The target was formate dehydrogenase from a Gammaproteobacteria bacterium, possibly a single domain of it: MTRPVKMINQIALNMSANGSHDEVALQVAQHLEKFWTGTMKTRVIKQCSIENTEFSLISRKALHYLEAMQKAKPS

The starting binder was a nanobody: QVQLVESGGGLVQAGDSLRLSCAASGRTSSIIAMGWFRQAPGKERERVASIQVSDGITDYADSVKGRFTISRDNAKRTLYLQMNTLKPEDTAVYYCAAADRNLRTYWGQGTQVTVSS

Predicted complex (target, then binder):
Amino acid sequence: MTRPVKMINQIALNMSANGSHDEVALQVAQHLEKFWTGTMKTRVIKQCSIENTEFSLISRKALHYLEAMQKAKPS
Amino acid sequence: QVQLVESGGGLVQAGDSLRLSCAASGRTSSIIAMGWFRQAPGKERERVASIQVSDGITDYADSVKGRFTISRDNAKRTLYLQMNTLKPEDTAVYYCAAADRNLRTYWGQGTQVTVSS
Repeated sequence: MTRPVKMINQIALNMSANGSHDEVALQVAQHLEKFWTGTMKTRVIKQCSIENTEFSLISRKALHYLEAMQKAKPS
Repeated sequence: QVQLVESGGGLVQAGDSLRLSCAASGRTSSIIAMGWFRQAPGKERERVASIQVSDGITDYADSVKGRFTISRDNAKRTLYLQMNTLKPEDTAVYYCAAADRNLRTYWGQGTQVTVSS
């Protein structure tokens, strides 16, 4: 398990009691959008699309939200 | 909660350097990420630089890579932005931000940086 995957899973785990899985996943995605590198966001989105078994269920949902955020950006 | 106070902004000439500071107070032990953001008149706020607390990994907007350095003094709970080779397009209000482990985001009041040609 790579360090970025481990970090996303830990963030999602810490948040898991704070709302529904969708609410938590969106909050995680918004955090990654604000504070993570563009390169790292691209890497983990691709990694999850190729092989998602190391990602928790909430983390997978978060990366789907994050991917949608990247596609909605101008330029 | 967490309070963030920026300082170090001002009016400088193109090519100058400037160092911004952000003092964090309150429940700072729960912070997992910090960053600098900026907003120029008529533009959306953009991320300038960020740092992950757990492993110190940093990131920079392409427009500032090689010129700006984010750093953090854990003992003083202070975030810094060293800005070298400033350009007029760096003119903006600069904001410090932090996220806690519940992903609540805290913002400072902002400090103005103006770079004249």

The site was mostly helical and centred on the target's Phe35, which was surrounded by the nanobody's framework Phe37 and Arg47 and its CDR3 residues Ala97, Ala99 and Thr105. To one side, binder Leu103 lay against the target's Ile11, Met15, Gln27, Val28 and His31, while CDR2 reached target Met7 and Thr37. Numbering is sequential along each chain and follows no antibody scheme. All the structures and changes in binding described here were computed, and none was measured.

The first variant, I57T in CDR2, ranked about level with the starting design and was not kept. Binder Ile57 had no consistent contact, whereas threonine lay against the target's Met7. That touch from a small, partly polar side chain apparently counted for little.

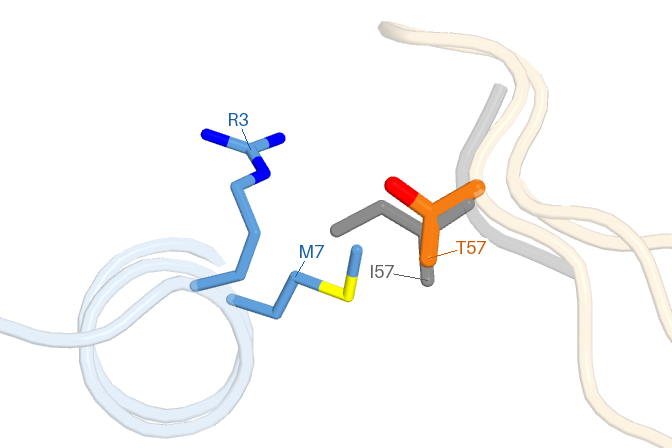
I57T near target Arg3 and Met7, with the old binder laid onto the new pose, the old side chain in gray, the new one in orange and target residues in blue. The close-ups each come from a single predicted structure, whose polar contacts are dashed; some don't hold up in repeat predictions, and the text doesn't count them.

S50D, also in CDR2, was expected to hurt. Binder Ser50 had made a hydrogen bond to the backbone of target Phe35, and with aspartate the complex could not be modelled reliably. A carboxylate cannot donate a hydrogen bond as a hydroxyl can, and it may have been costly to bury here.

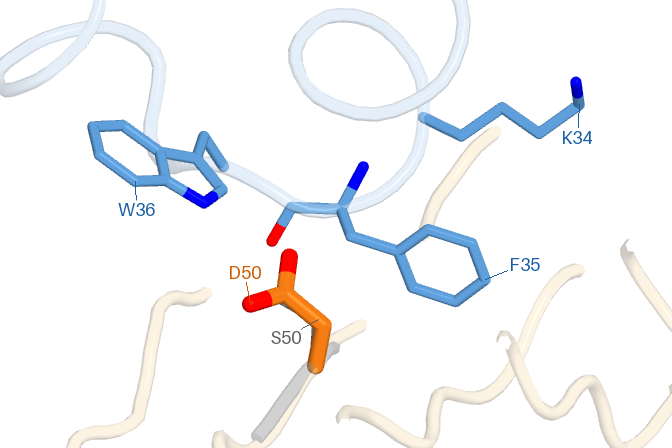
S50D laid onto the earlier design's pose, beside target Lys34, Phe35 and Trp36.

Two CDR3 substitutions, A97G and R101M, together made no appreciable difference to the ranking and were dropped. Glycine all but lost the contact that binder Ala97 had with the target's Phe35. Binder Arg101 had only grazed target Met15, and methionine likewise just brushed Asn14 and Met15.

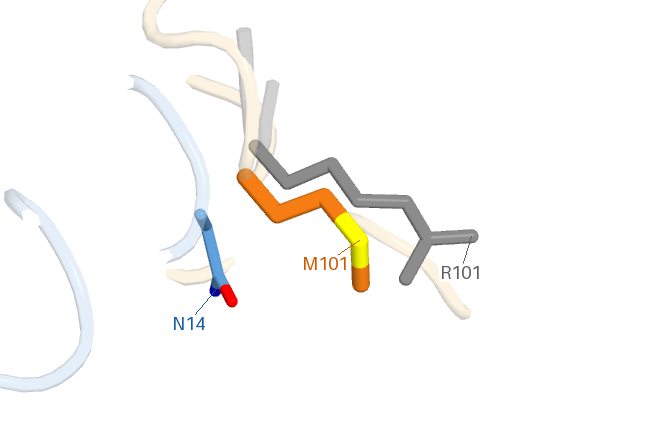
R101M beside target Asn14.

Combining G35K in CDR1 with D59A in CDR2 gave a variant that ranked worse. Binder Gly35 had sat at the very edge of the target's Phe35, and binder Asp59 had rested on target Thr37. The variant had no dependable binding position. Lysine may have crowded the aromatic ring, or alanine may have given up a useful polar contact, but the two effects could not be separated.

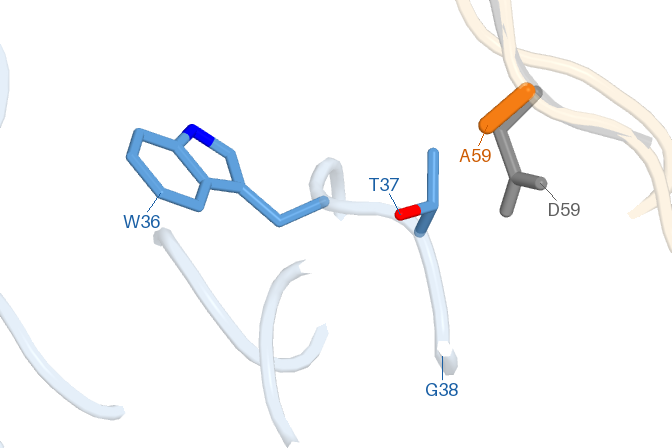
D59A laid onto the earlier design's pose, near target Trp36, Thr37 and Gly38.

D59N on its own also ranked worse. The binder's contact with target Thr37 gave way to an uncertain placement of the whole nanobody. Asparagine is nearly the same size as aspartate, so the charge, or the ability to accept hydrogen bonds on both oxygens, probably mattered.

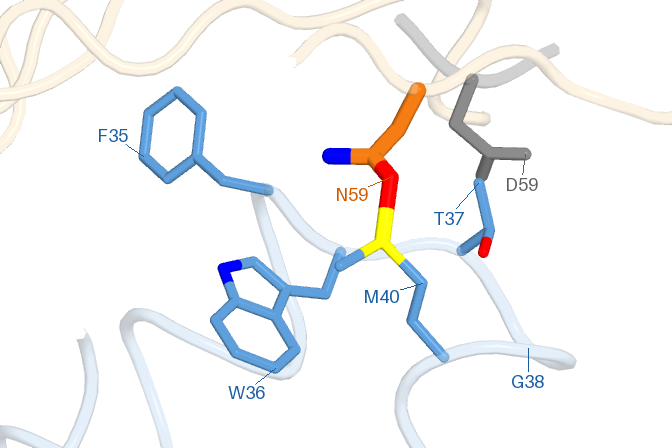
D59N with target Phe35, Trp36, Thr37 and Met40.

In CDR3, A97W was expected to hurt. The methyl group of binder Ala97 had fitted against the target's Phe35, and with tryptophan no convincing complex emerged. Most likely the indole took up room that the target's ring needed.

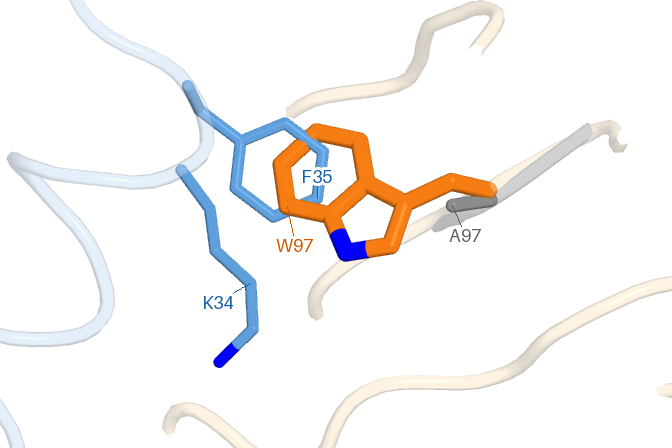
A97W laid onto the earlier design's pose, next to target Lys34 and Phe35.

I57F ranked better and replaced the starting sequence as the best design so far. Where binder Ile57 had found no steady partner, phenylalanine lay against the target's Arg3 and Met40. Binder Arg47 also gained contact with target Thr37, and binder Asp59 formed a hydrogen bond to that residue's backbone. Aromatic rings pair well with both arginine and methionine, and this one seemed to span a gap that isoleucine and threonine could not.

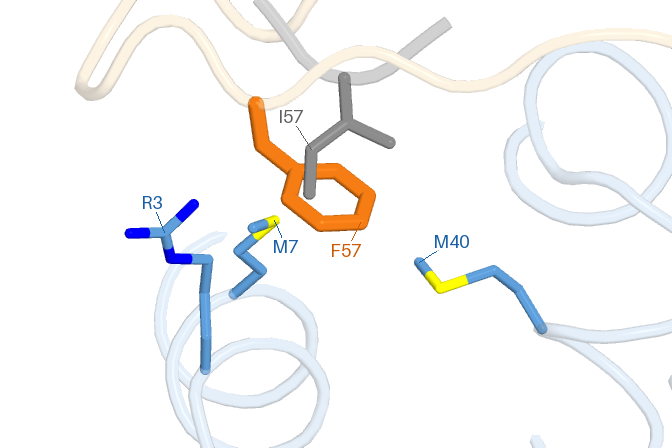
I57F among target Arg3, Met7 and Met40.

With Phe57 in place, A33D in CDR1 ranked worse. Binder Ala33 had contacted the target's Phe35. Aspartate kept that contact and added packing and a hydrogen bond with target His31, but binder Asp59 lost its bond to the backbone of target Thr37. In this background the new bond perhaps did not repay the cost of removing water from a short, charged side chain.

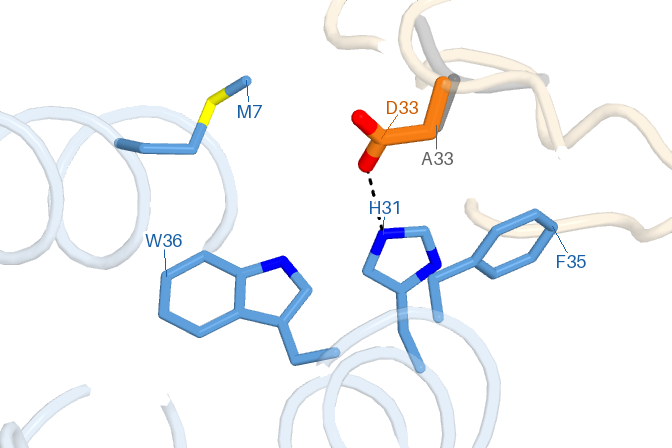
A33D with target Met7, His31, Phe35 and Trp36.

The neutral counterpart, A33N, was expected to hurt as well. Asparagine extended the binder's contact from target Phe35 to His31 but made no hydrogen bond. Charge alone was therefore unlikely to be the trouble, and a poorly satisfied polar group could account for both results.

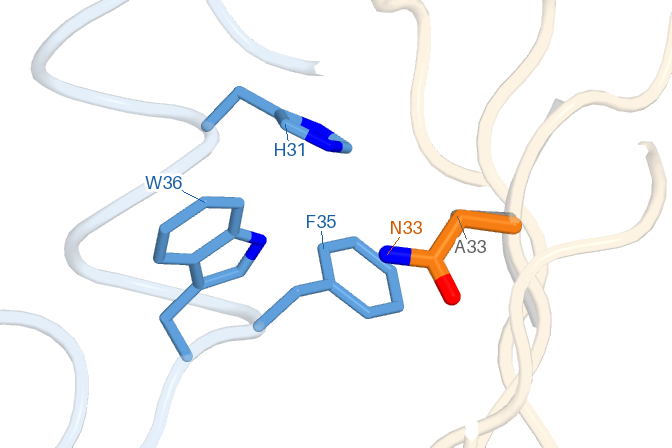
A33N beside target His31, Phe35 and Trp36.

D59Y ranked below the best design so far. Binder Asp59 had been hydrogen bonded to both the backbone and the side chain of target Thr37. Tyrosine gave up those bonds and spread over the target's Trp36, Thr37 and Met40, while binder Ile32 picked up target His31. Broader packing seemed a poor exchange for the carboxylate, in keeping with the asparagine result.

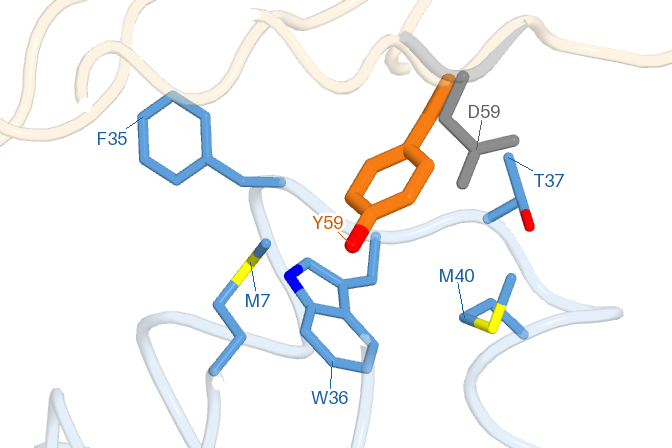
D59Y near target Trp36, Thr37 and Met40.

A33D then returned together with Q52F in CDR2, and the pair ranked far better, becoming the best design so far. Binder Asp33 again bonded to target His31 and packed against His31 and Phe35. Binder Gln52 had reached only the target's Met7, but phenylalanine covered Ile11 too, and binder Arg101 settled against target Asn14. Since A33D alone had been unfavorable, the gain pointed to Phe52, whose ring suited those two hydrophobic side chains. Whether aspartate contributed anything in its company remained open.

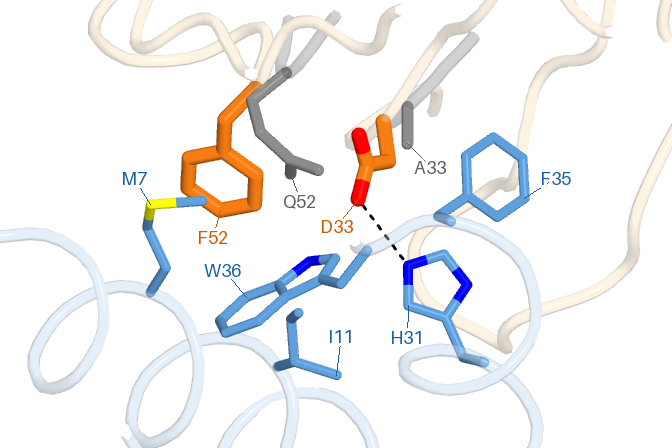
A33D and Q52F with target Met7, Ile11, His31, Phe35 and Trp36.

S54P was expected to help and was carried forward. Neither serine nor proline at this CDR2 position held a steady contact in this comparison. Elsewhere, binder Phe52 gained the target's Gln10, and binder Asp59 lost its bond to the backbone of target Thr37. These shifts did not clearly explain the gain, although proline restricts the backbone and may have steadied the loop carrying Phe52 and Phe57.

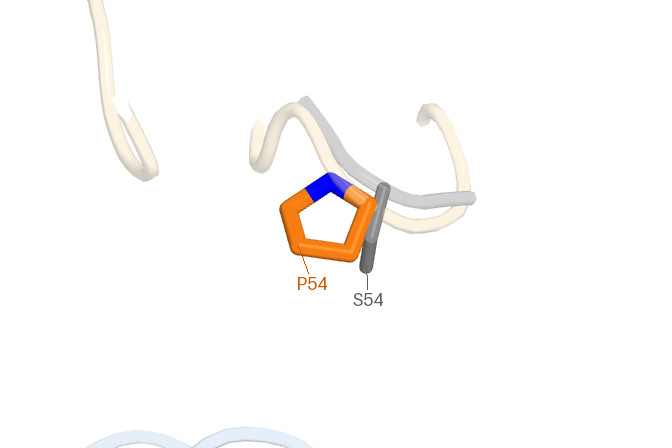
S54P, with no target residue close enough to be drawn.

A99V, in CDR3, ranked far worse. Binder Ala99 had touched the target's Phe35, and valine touched His31 as well. Binder Leu103 gained target Gln27, but binder Arg47 lost its hydrogen bond to the backbone of target Trp36. Two extra methyl groups in a tight space may have nudged the target out of its seat.

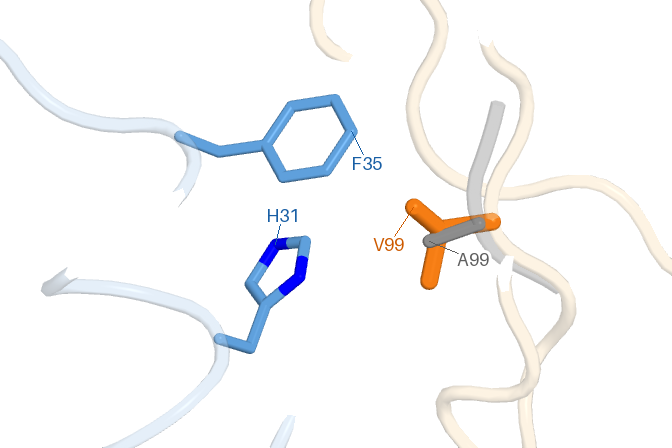
A99V against target His31 and Phe35.

The ranking hardly moved with T105Y, and threonine was retained at this CDR3 position. Binder Thr105 had bonded to the target's Lys34 and packed against Phe35, whereas tyrosine packed against both and bonded to His31 instead. Binder Asp59 regained its bond to the backbone of target Thr37, and binder Leu103 touched target Gln27. There was apparently room for a ring here, but trading one hydrogen bond for another brought no predicted benefit.

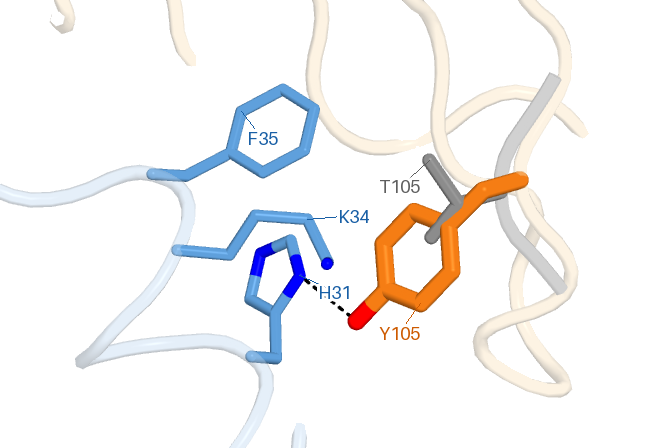
T105Y with target His31, Lys34 and Phe35.

D33E ranked better and became the best design so far. Glutamate kept the binder's hydrogen bond to target His31 and its packing against His31 and Phe35, and it added a hydrogen bond to target Trp36. The extra methylene probably let the carboxylate reach both ring partners, satisfying it more fully than the shorter aspartate or asparagine had managed.

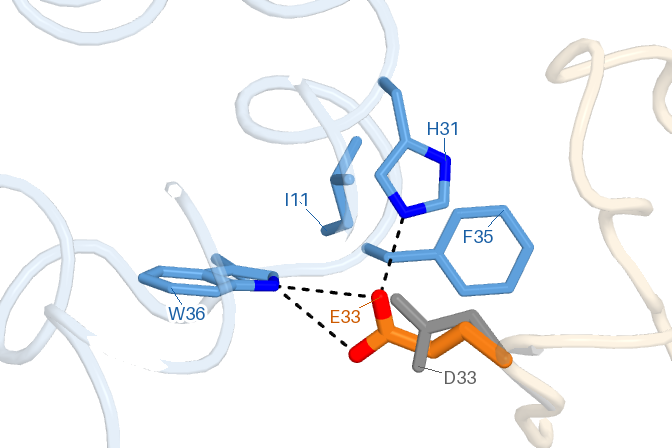
D33E among target Ile11, His31, Phe35 and Trp36.

Together, P54V and L103F were expected to hurt greatly. Binder Pro54 by now rested on the target's Gln10, which valine scarcely reached. In CDR3, Leu103 had nestled among target Ile11, Met15, Val28 and His31, but phenylalanine left Ile11 and His31 and shifted toward Asn18, Val24 and Gln27. Hydrogen bonds from binder Asp55 to target Arg3 and from binder Asn102 to target Asn18 disappeared, while new ones joined binder Ser50 to target Phe35 and binder Arg101 to Asn18. A looser CDR2, an oversized residue in CDR3, or both could have been responsible.

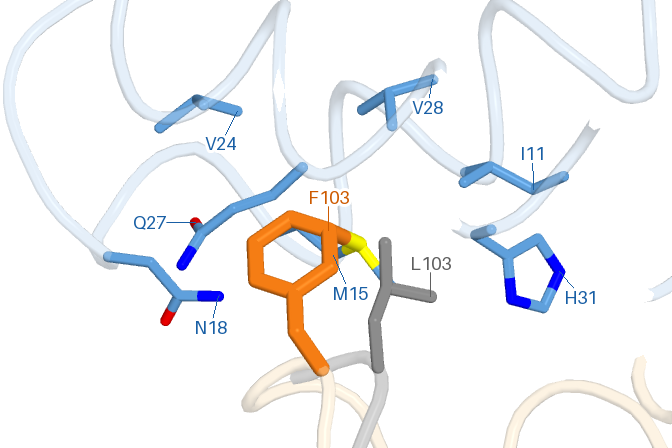
L103F with target Ile11, Met15, Asn18, Val24, Gln27, Val28 and His31.

The reversion F52Q ranked far worse. Binder Phe52 had covered the target's Met7, Gln10 and Ile11, and glutamine held only Met7. Binder Pro54 also came away from target Gln10, and binder Phe57 from target Met7. New contacts from binder Ile32 to target Met7 and from binder Leu103 to target Gln27 did not compensate. This single substitution confirmed the predicted importance of the ring, which seemed to support its CDR2 neighbours as well.

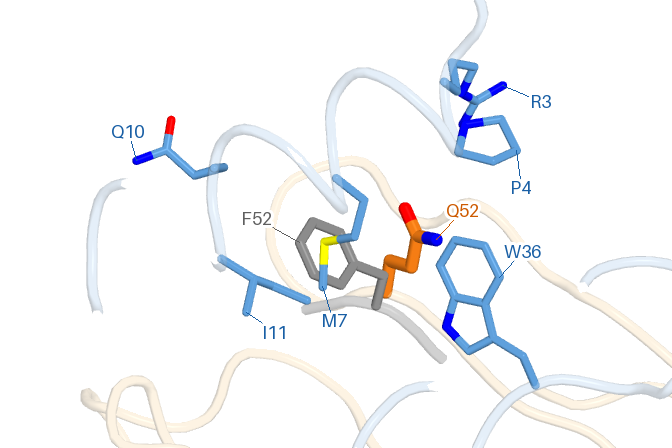
F52Q near target Met7, Gln10 and Ile11.

Pairing E33D with L103F produced a variant that ranked far below the best design so far. Shortening binder Glu33 removed its bond to target Trp36, while Phe103 kept leucine's partners and added target Gln27. The binder's Ser50 and Asp59 gained bonds to the target backbone, but its Ala97, Arg101 and Asn102 lost their respective contacts with target Phe35, Asn14 and Asn18. Aspartate had already ranked below glutamate, so the phenylalanine's share was uncertain. Still, both variants carrying it lost the bond from Asn102, suggesting that it disturbed CDR3.

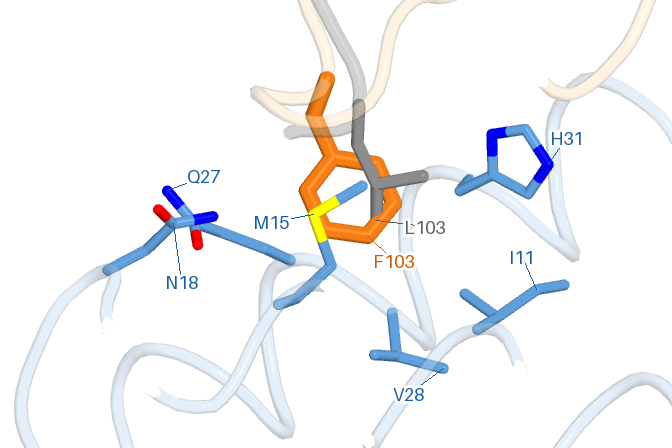
L103F among target Ile11, Met15, Asn18, Gln27, Val28 and His31.

The best design overall carried A33E, Q52F, S54P and I57F, and it ranked far better than the start, with a confidently predicted interface: QVQLVESGGGLVQAGDSLRLSCAASGRTSSIIEMGWFRQAPGKERERVASIFVPDGFTDYADSVKGRFTISRDNAKRTLYLQMNTLKPEDTAVYYCAAADRNLRTYWGQGTQVTVSS

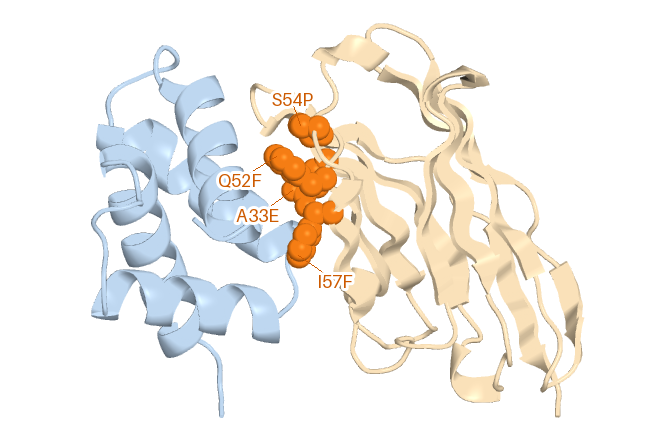
The whole final complex, with the target in pale blue, the binder in pale orange and the side chains that differ from the start as orange spheres.

For this target, the predictions favored a close fit around its Phe35, lined by binder Phe37, Arg47 and Thr105 and by small alanines at 97 and 99. They favored aromatic rings in CDR2, above all Phe52 on the target's Met7, Gln10 and Ile11, along with Phe57 on its Arg3, Met7 and Met40. Between those rings, proline was preferred at 54, and binder Asp55 formed a salt bridge with target Arg3. Acidic side chains needed the right reach, with glutamate at binder position 33 bonding to target His31 and Trp36, and aspartate at 59 bonding to target Thr37. Leucine remained the safer choice at 103 for the hydrophobic patch of target Ile11, Met15 and Val28, beside the bond from binder Asn102 to target Asn18. The predictions argued against extra bulk at binder positions 97 and 99, aspartate at 50, a short polar side chain at 33 and replacing Asp59, even where a substitution added contacts.